Side-chain swaps in an antibody against a Roseivirga YceI-like protein

The target was a lipid/polyisoprenoid-binding YceI-like domain-containing protein from Roseivirga: MKSSNTSLKVILTLVMLSFAVSCGSGNSESSNSDRPFNPVGKWEYKVTTDVSYGEIDISKSGNTFKAVMTTEVFGTLDLMNLKIEENVLTADLDVGGTPAIIKCEFDGDDFTGAVVAGETTFPMVGQRAGD

The starting antibody Fv, numbered sequentially along each chain, was: VH: EVQLQQSGPELVKPGASVKMSCKASGYTFTRHTMHWVKQKPGQGLEWIGYIDTDDGDTKYNEKFKGKATLTSDKSSSTAYMELSSLTSEDSAVYYCARGGGLDYWGQGTLVTVSA VL: DIVMTQSPATLSVTPGDRVSLSCRASQSVLIFLHWYRQKSHESPRLLIKYAKILESGIPSRFSGSGSGSDFTLSINSVEPEDVGVYYCQNSVNGRVTFGSGTKLEIK

Predicted structure:
């Protein structure tokens, strides 16, 4: 049978599924987003399902990014294996002994994202903290 | 101190509707969801749904879709639940409780549907 | 939907006893499990959050353990004021599920 675009469709499906799973309703209405993105700084977030608040503090150490997440219950969590590519942040977390991942999609001074632990997703929204 | 003050008991007829309130104090109302829980006399706890008090978004237990309607008013720090098309199965105490951890509870609103 | 199963349904004890109450989830809920006590004619009160974190103001005789699908609430030395119904609760993706409860009573 002709293969043509089977591999491409599978790749696009996996990519779209990855973004959908990681970002929830994460496709923001981007407009005027032609400026270079700089993730460094403090970001305030809300976990939308249980309305808990915290901060993500992104800094640059040498040539690599570092980030620390401050939570209401579990204190300060380091974002491990942190990758920031274009406007997407991914990292690993240890939440009270439970492995989790975080993925955030930034749009200017806002972001949408989620923390995923096992089969559980904690959707988040956030914005850059004021000075 | 965190307090959730619920409206008083309701005695209503089958087929009517009732709207009860839960007034929050002692914390920032928009930084916590408000959940509602049903408890029939002598029975366990049954989750109805929640409202995100910041943006008004809601989530319901499927059993209560069409039965319960959750709203809130930021300016008065008050959450509301309306129950429609009441039957004797709706006779219960209804609690509001704060956040997904349900760390603070109101005193409950007794609804009695007289058949 | 996640089903939370509590056992035993009723537990009759003598003051001073060490007791354990079981809560099992039909699928893993990781650490997202909470414990409440409801005394007669009162609202439920949060005792333990996230499986093992003691809520402020709750006596240290209460403790929680477990993760995944098997959880335990322990009372080191039961006091008469501990009479009531104990519920476990899971909150995942905004949904809340309660167990059927364990009634603790004094002999």
């Amino acid at each position: 049978m002709k293969s043509s675009n089977t591999s491409l469709k599978v790749i696009l499906t996996l990519v779209m599924l990855s973004f959908a799973v990681s970002c929830g309703s994460g496709n923001s209405e981007s407009s005027n987003s032609d400026r270079p993105f700089n993730p460094v700084g403090k970001w305030e977030y809300k976990v939308t399902t249980d309305v808990s608040y915290g901060e993500i503090d992104i800094s640059k150490s040498g040539n690599t990014f570092k980030a620390v997440m401050t939570t209401e219950v579990f204190g300060t969590l380091d974002l491990m294996n942190l990758k920031i590519e274009e406007n997407v942040l991914t990292a690993d977390l240890d939440v009270g002994g439970t492995p989790a991942i975080i993925k955030c999609e930034f749009d200017g001074d806002d972001f949408t994202g989620a923390v995923v632990a096992g089969e559980t997703t904690f959707p988040m929204v956030g914005q850059r903290a004021g000075d | 101190e965190v307090q959730l003050q619920q409206s008083g008991p309701e005695l209503v007829k089958p087929g009517a509707s009732v709207k009860m309130s839960c007034k929050a104090s002692g914390y920032t109302f928009t930084r916590h969801t408000m959940h509602w829980v049903k408890q029939k006399p002598g029975q366990g706890l049954e989750w109805i749904g929640y409202i995100d008090t910041d943006d008004g978004d809601t989530k319901y237990n499927e059993k209560f879709k069409g039965k319960a309607t959750l709203t809130s008013d930021k300016s008065s720090s008050t959450a509301y639940m309306e129950l429609s098309s009441l039957t004797s199965e709706d006779s219960a105490v209804y609690y509001c409780a704060r956040g997904g951890g349900l760390d603070y509870w109101g005193q409950g609103t007794l609804v009695t549907v007289s058949a | 939907d996640i089903v939370m199963t509590q056992s035993p349904a009723t537990l009759s004890v003598t003051p001073g006893d060490r007791v354990s109450l079981s809560c099992r989830a039909s699928q893993s809920v990781l650490i997202f499990l909470h414990w409440y006590r409801q005394k007669s004619h009162e609202s439920p009160r949060l005792l333990i959050k996230y499986a093992k974190i003691l809520e402020s103001g709750i006596p240290s005789r209460f403790s929680g353990s477990g993760s995944g699908s098997d959880f335990t609430l322990s009372i080191n030395s039961v006091e008469p004021e501990d009479v009531g119904v104990y519920y476990c609760q899971n909150s995942v993706n905004g949904r809340v599920t309660f167990g059927s409860g364990t009634k603790l009573e004094i002999k």

All structures and binding effects described here were computed, and none was measured.

The first trial made the heavy-chain swaps T33A/G99S. T33 had rested against target V51, while G99 had no lasting contact. The pair came out far ahead in the prediction and was carried forward. A33 still met V51, S99 grazed target D50 and V51, and heavy-chain D55 gained a salt bridge to target K46. The smaller alanine may have let the heavy chain settle more closely around V51, although either swap could have supplied the gain.

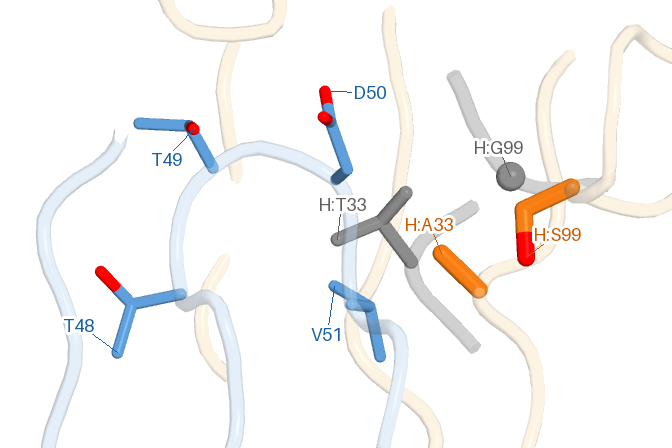
Heavy-chain T33A/G99S is shown near target T49, D50 and V51, with old side chains gray, new ones orange and target residues blue. In every panel, a dashed line is a polar contact in that particular model; the text goes by what most predictions agree on, which may be fewer bonds.

The second trial introduced light-chain I31S/F32M/Y50L. On the target, I31 had touched F74 and G96, F32 had touched F122, and Y50 had lain against V73 and F74. The variant was far less likely to bind, by the model, than the best design so far, and was dropped. It could not be placed reliably on the target. Giving up two aromatic rings and a branched hydrocarbon plausibly left this nonpolar surface poorly covered.

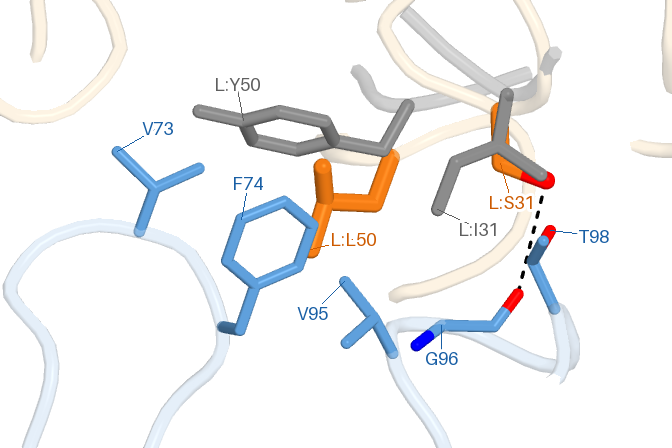
Light-chain I31S/Y50L is shown with target V73, F74 and G96.

The third trial combined heavy-chain R31Y with light-chain Y50L. The arginine had leaned on target Y53, and the tyrosine on target V73 and F74. The combination underperformed badly in silico and was discarded. No dependable bound arrangement emerged. Y50L was shared with the previous trial, which raised the suspicion that leucine could not replace the broad ring, but it was never tested alone.

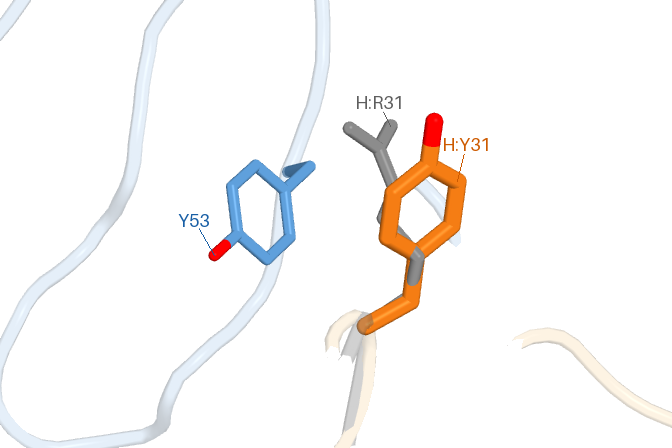
Heavy-chain R31Y is overlaid on the earlier design's pose beside target Y53.

The fourth trial joined heavy-chain T30Q/A33W to light-chain F32A. T30 had brushed target Y53, A33 had met target V51, and F32 had met target F122. The set was computed to be strongly unfavorable and was not kept. Its position on the target was uncertain. Tryptophan may have crowded a site that accommodated alanine and threonine, while removing the light-chain ring may have left F122 exposed.

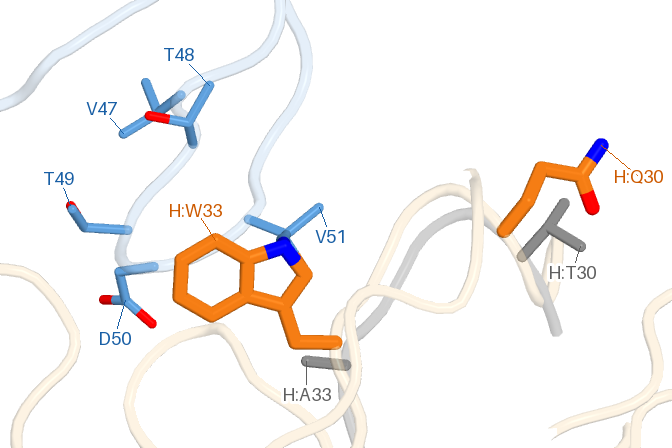
Heavy-chain T30Q/A33W is shown with the target stretch from V47 to V51.

The fifth trial made heavy-chain R31S/S99G and light-chain I31F. R31 had contacted target Y53, S99 had skimmed target D50 and V51, and I31 had contacted target F74 and G96. The variant fell far behind in the prediction and was set aside. With no trustworthy complex, contacts could not explain the loss. Shortening R31 and undoing the earlier G99S both removed atoms near the target, which was one possible cause.

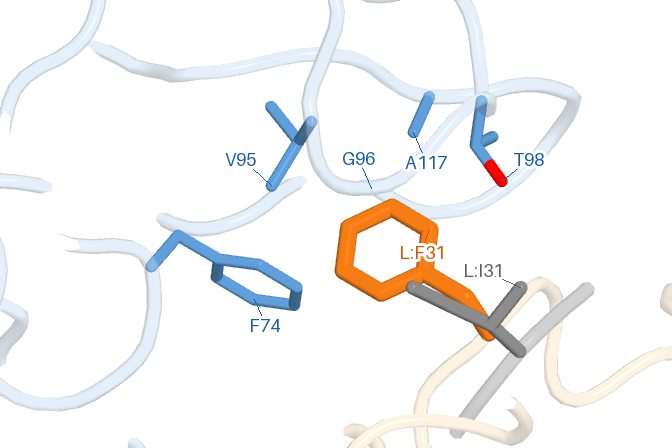
Light-chain I31F is shown among target F74, V95, G96 and T98.

The sixth trial paired heavy-chain D55Y with light-chain F32M/Y50N. D55 had formed a salt bridge with target K46, and the two light-chain rings had covered target F122, V73 and F74. By the model, this variant was much less likely to bind, and the best design so far stood. No convincing binding geometry was found. The swaps removed both a complementary charge and aromatic surface, and either loss could have mattered.

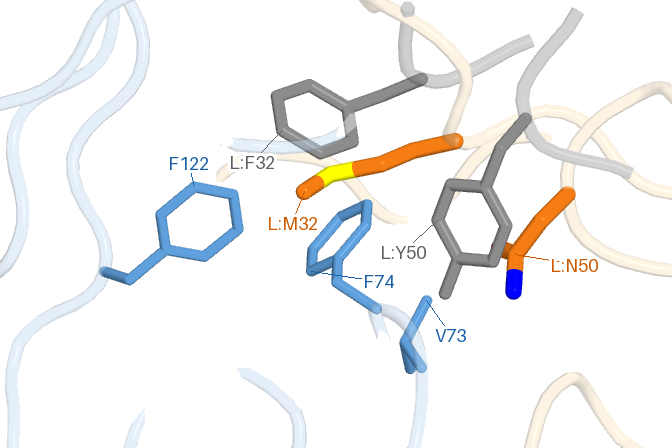
Light-chain F32M/Y50N is shown beside target V73, F74 and F122.

The seventh trial made heavy-chain H32K and light-chain N93L. Both old residues had made only glancing contacts, H32 with target V51 and N93 with target T49 and T121. The pair outperformed the best design so far in silico, and both swaps were retained. K32 formed a salt bridge with target E72, while L93 nestled against target T49, T120 and F122. Two underused positions had apparently gained matching chemistry, a cation for a carboxylate and a hydrocarbon for a ring, though their shares of the gain were unknown.

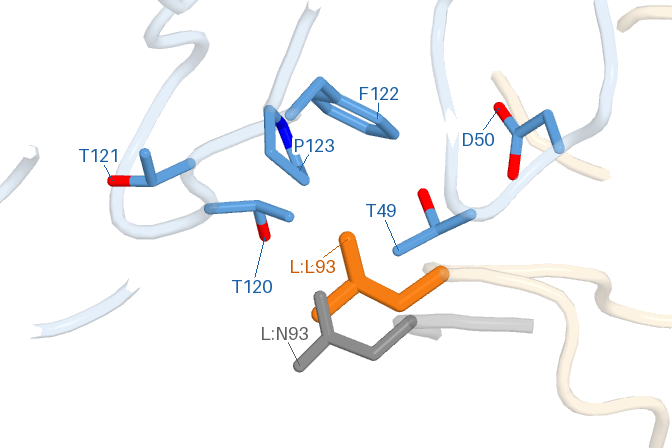
Light-chain N93L is shown with target T49, T120, T121 and F122.

The eighth trial tested light-chain Y50F/L93I. Y50 had lain against target V73 and F74, and L93 against target T49, T120 and F122. The pair was computed to be highly unfavorable and was rejected. F50 kept the same partners, whereas I93 kept T49 and F122 but lost T120. So small a change in contacts hardly explained so large a drop. Isoleucine, which branches nearer the backbone, may have fitted less well, or the tyrosine hydroxyl may have mattered.

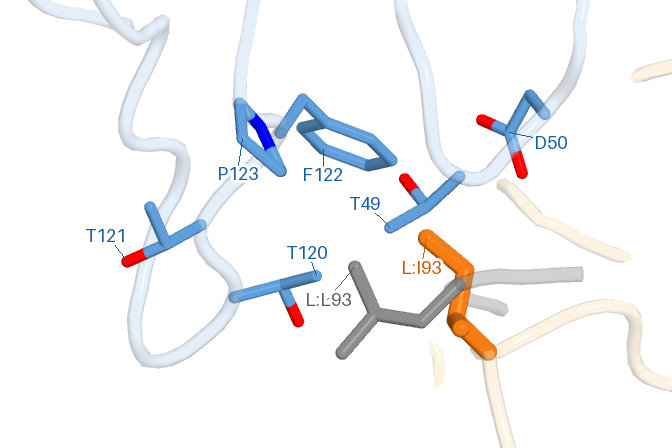
Light-chain L93I is shown near target T49, T120 and F122.

The ninth trial combined heavy-chain D55Y with light-chain I31S/I53W. D55 by then lay only at the edge of target K46, and both isoleucines touched target F74. The variant came out far behind in the prediction and went no further. Its binding mode was unresolved. Serine may have offered F74 too little nonpolar surface and tryptophan too much bulk, while D55Y again removed a negative charge near K46.

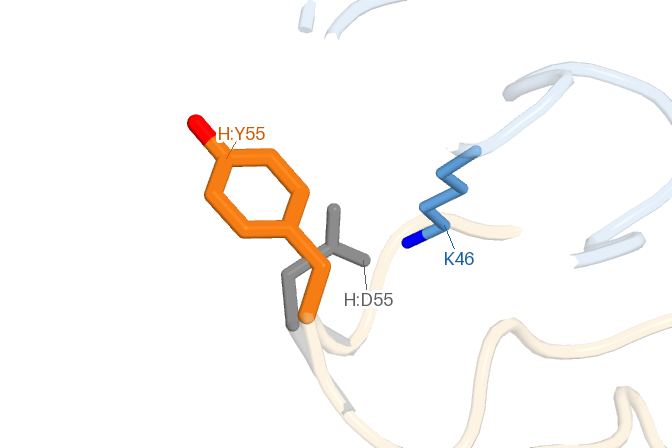
Heavy-chain D55Y is superimposed on the earlier design's pose near target K46.

The tenth trial made heavy-chain D52E/D57Y. D52 had formed a salt bridge with target K46 and touched target V51, while D57 had no consistent partner. The pair underperformed by a wide margin in silico and was abandoned. The model gave no reliable placement. Glutamate preserved the charge, so its extra length may have disturbed a close fit, but the new tyrosine could equally have been responsible.

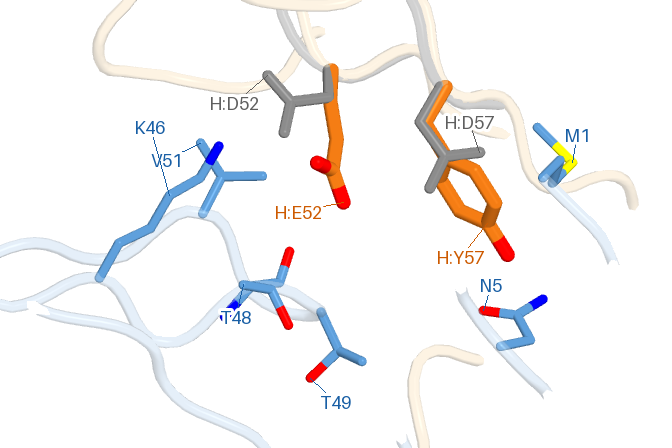
Heavy-chain D52E/D57Y is overlaid on the earlier design's pose with target K46, T49 and V51.

The eleventh trial introduced heavy-chain D54R/D57I. D54 had lightly touched target K46 and Y53, and D57 had no lasting contact. The swaps were computed to be unfavorable and were not adopted. R54 lay against Y53 and hydrogen-bonded to it, while I57 found no steady partner. Heavy-chain Y50 also gained contact with target V51, and light-chain L30 with target F122. These additions did not explain the decline. Removing two acids and adding a cation near K46 may have cost more than they returned.

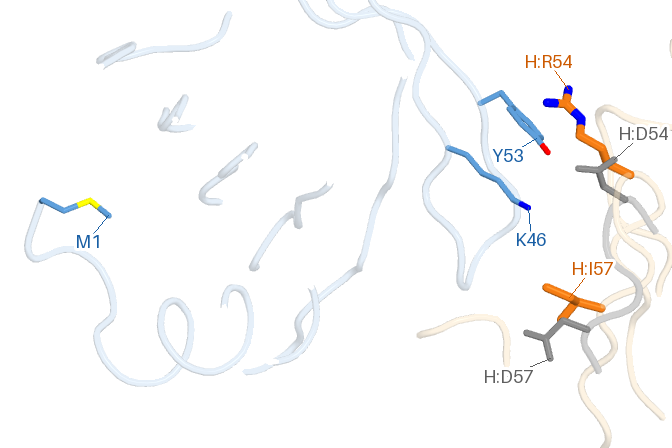
Heavy-chain D54R/D57I is shown with target K46 and Y53.

The twelfth trial made heavy-chain R31L/D54Y and light-chain L93N. R31 had rested on target Y53, D54 had grazed target K46 and Y53, and L93 had met target T49, T120 and F122. The variant was far less likely to bind, by the model, and was dropped. Each new side chain made only faint contact with the target: L31 with V51 and Y53, Y54 with Y53, and N93 with T49, T120 and T121. Looser packing at both Y53 and F122 probably contributed.

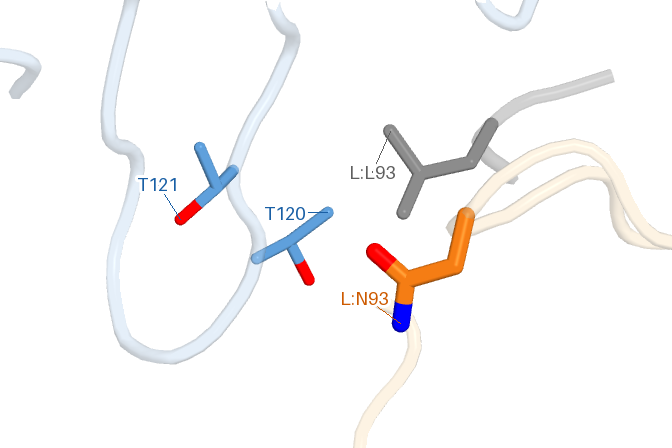
Light-chain L93N is shown near target T120 and T121, with the old binder laid onto the new pose.

The thirteenth trial combined heavy-chain G100N with light-chain I31F/V92L. G100 had no stable contact, I31 had touched target F74, and V92 had just reached target T120. The set came out ahead in the prediction and was carried forward. N100 hydrogen-bonded to target E72, F31 spanned target F74, V95 and T98, and L92 met target F122. Light-chain L30 shifted from target A117 to F122, and light-chain I53 lost F74. Larger nonpolar side chains and a donor for the carboxylate plausibly improved the fit together. I31F had also appeared in the fifth trial, so that loss may have come from its companions or the different background.

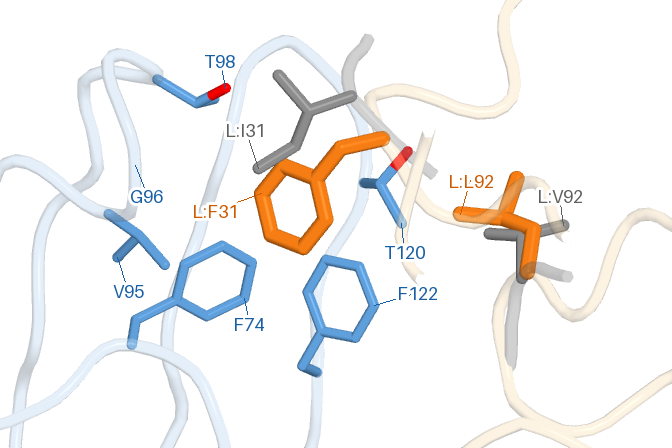
Light-chain I31F/V92L is shown with target F74, V95, T98, T120 and F122.

The fourteenth trial tested heavy-chain R31K/Y50F. R31 by then formed a salt bridge with target E44 besides touching target Y53, and Y50 touched target V51 and hydrogen-bonded to the backbone of target T49. The variant came out about level in the prediction, and the best design so far stood. K31 and F50 kept the contacts with Y53 and V51 but lost both polar links. Heavy-chain K59 gained a hydrogen bond to the T49 backbone, while light-chain G94 lost its backbone hydrogen bond to target D50. The lost links therefore seemed dispensable or replaceable.

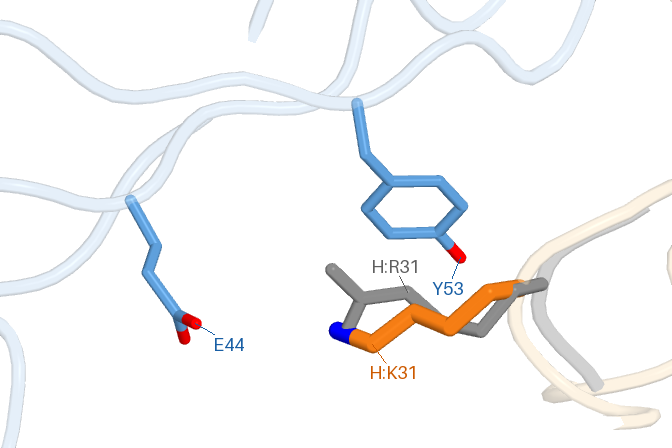
Heavy-chain R31K is shown beside target E44 and Y53.

The overall best design came from the thirteenth trial and carried heavy-chain H32K/T33A/G99S/G100N and light-chain I31F/V92L/N93L. It far outperformed the starting antibody in silico, with a confidently predicted interface. Its sequence was: VH: EVQLQQSGPELVKPGASVKMSCKASGYTFTRKAMHWVKQKPGQGLEWIGYIDTDDGDTKYNEKFKGKATLTSDKSSSTAYMELSSLTSEDSAVYYCARSNGLDYWGQGTLVTVSA VL: DIVMTQSPATLSVTPGDRVSLSCRASQSVLFFLHWYRQKSHESPRLLIKYAKILESGIPSRFSGSGSGSDFTLSINSVEPEDVGVYYCQNSLLGRVTFGSGTKLEIK

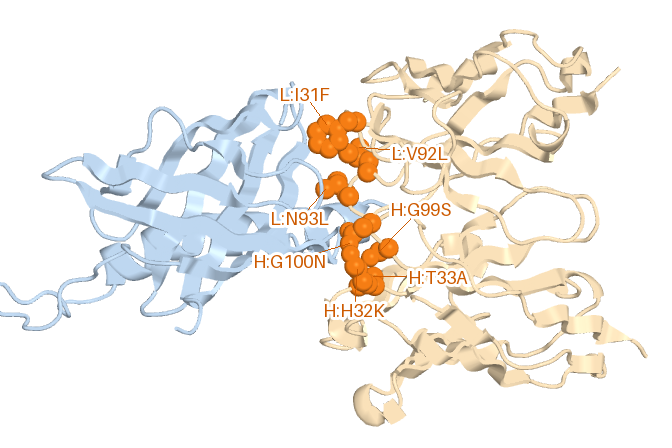
The whole final complex is shown with the target pale blue, the binder pale orange and side chains that differ from the start as orange spheres.

On the light chain, the predictions favored broad nonpolar coverage: aromatic F31 and Y50 around target F74, and L30, F32, L92 and L93 around target F122. On the heavy chain, they favored matched polar groups, with acidic D52 and D55 facing target K46, and cationic K32 and the hydrogen-bond donor N100 facing target E72. Small heavy-chain A33 and an aromatic ring at heavy-chain position 50 suited target V51, while a long basic side chain at heavy-chain position 31, either arginine or lysine, suited target Y53.

The predictions disfavored combinations that stripped the rings from light-chain positions 32 and 50, put bulk at heavy-chain position 33, or replaced the heavy-chain aspartates in the loop facing K46. Even the conservative light-chain pair Y50F/L93I was costly. Because every swap was tried in company, these preferences were firmer for groups of residues than for any single position.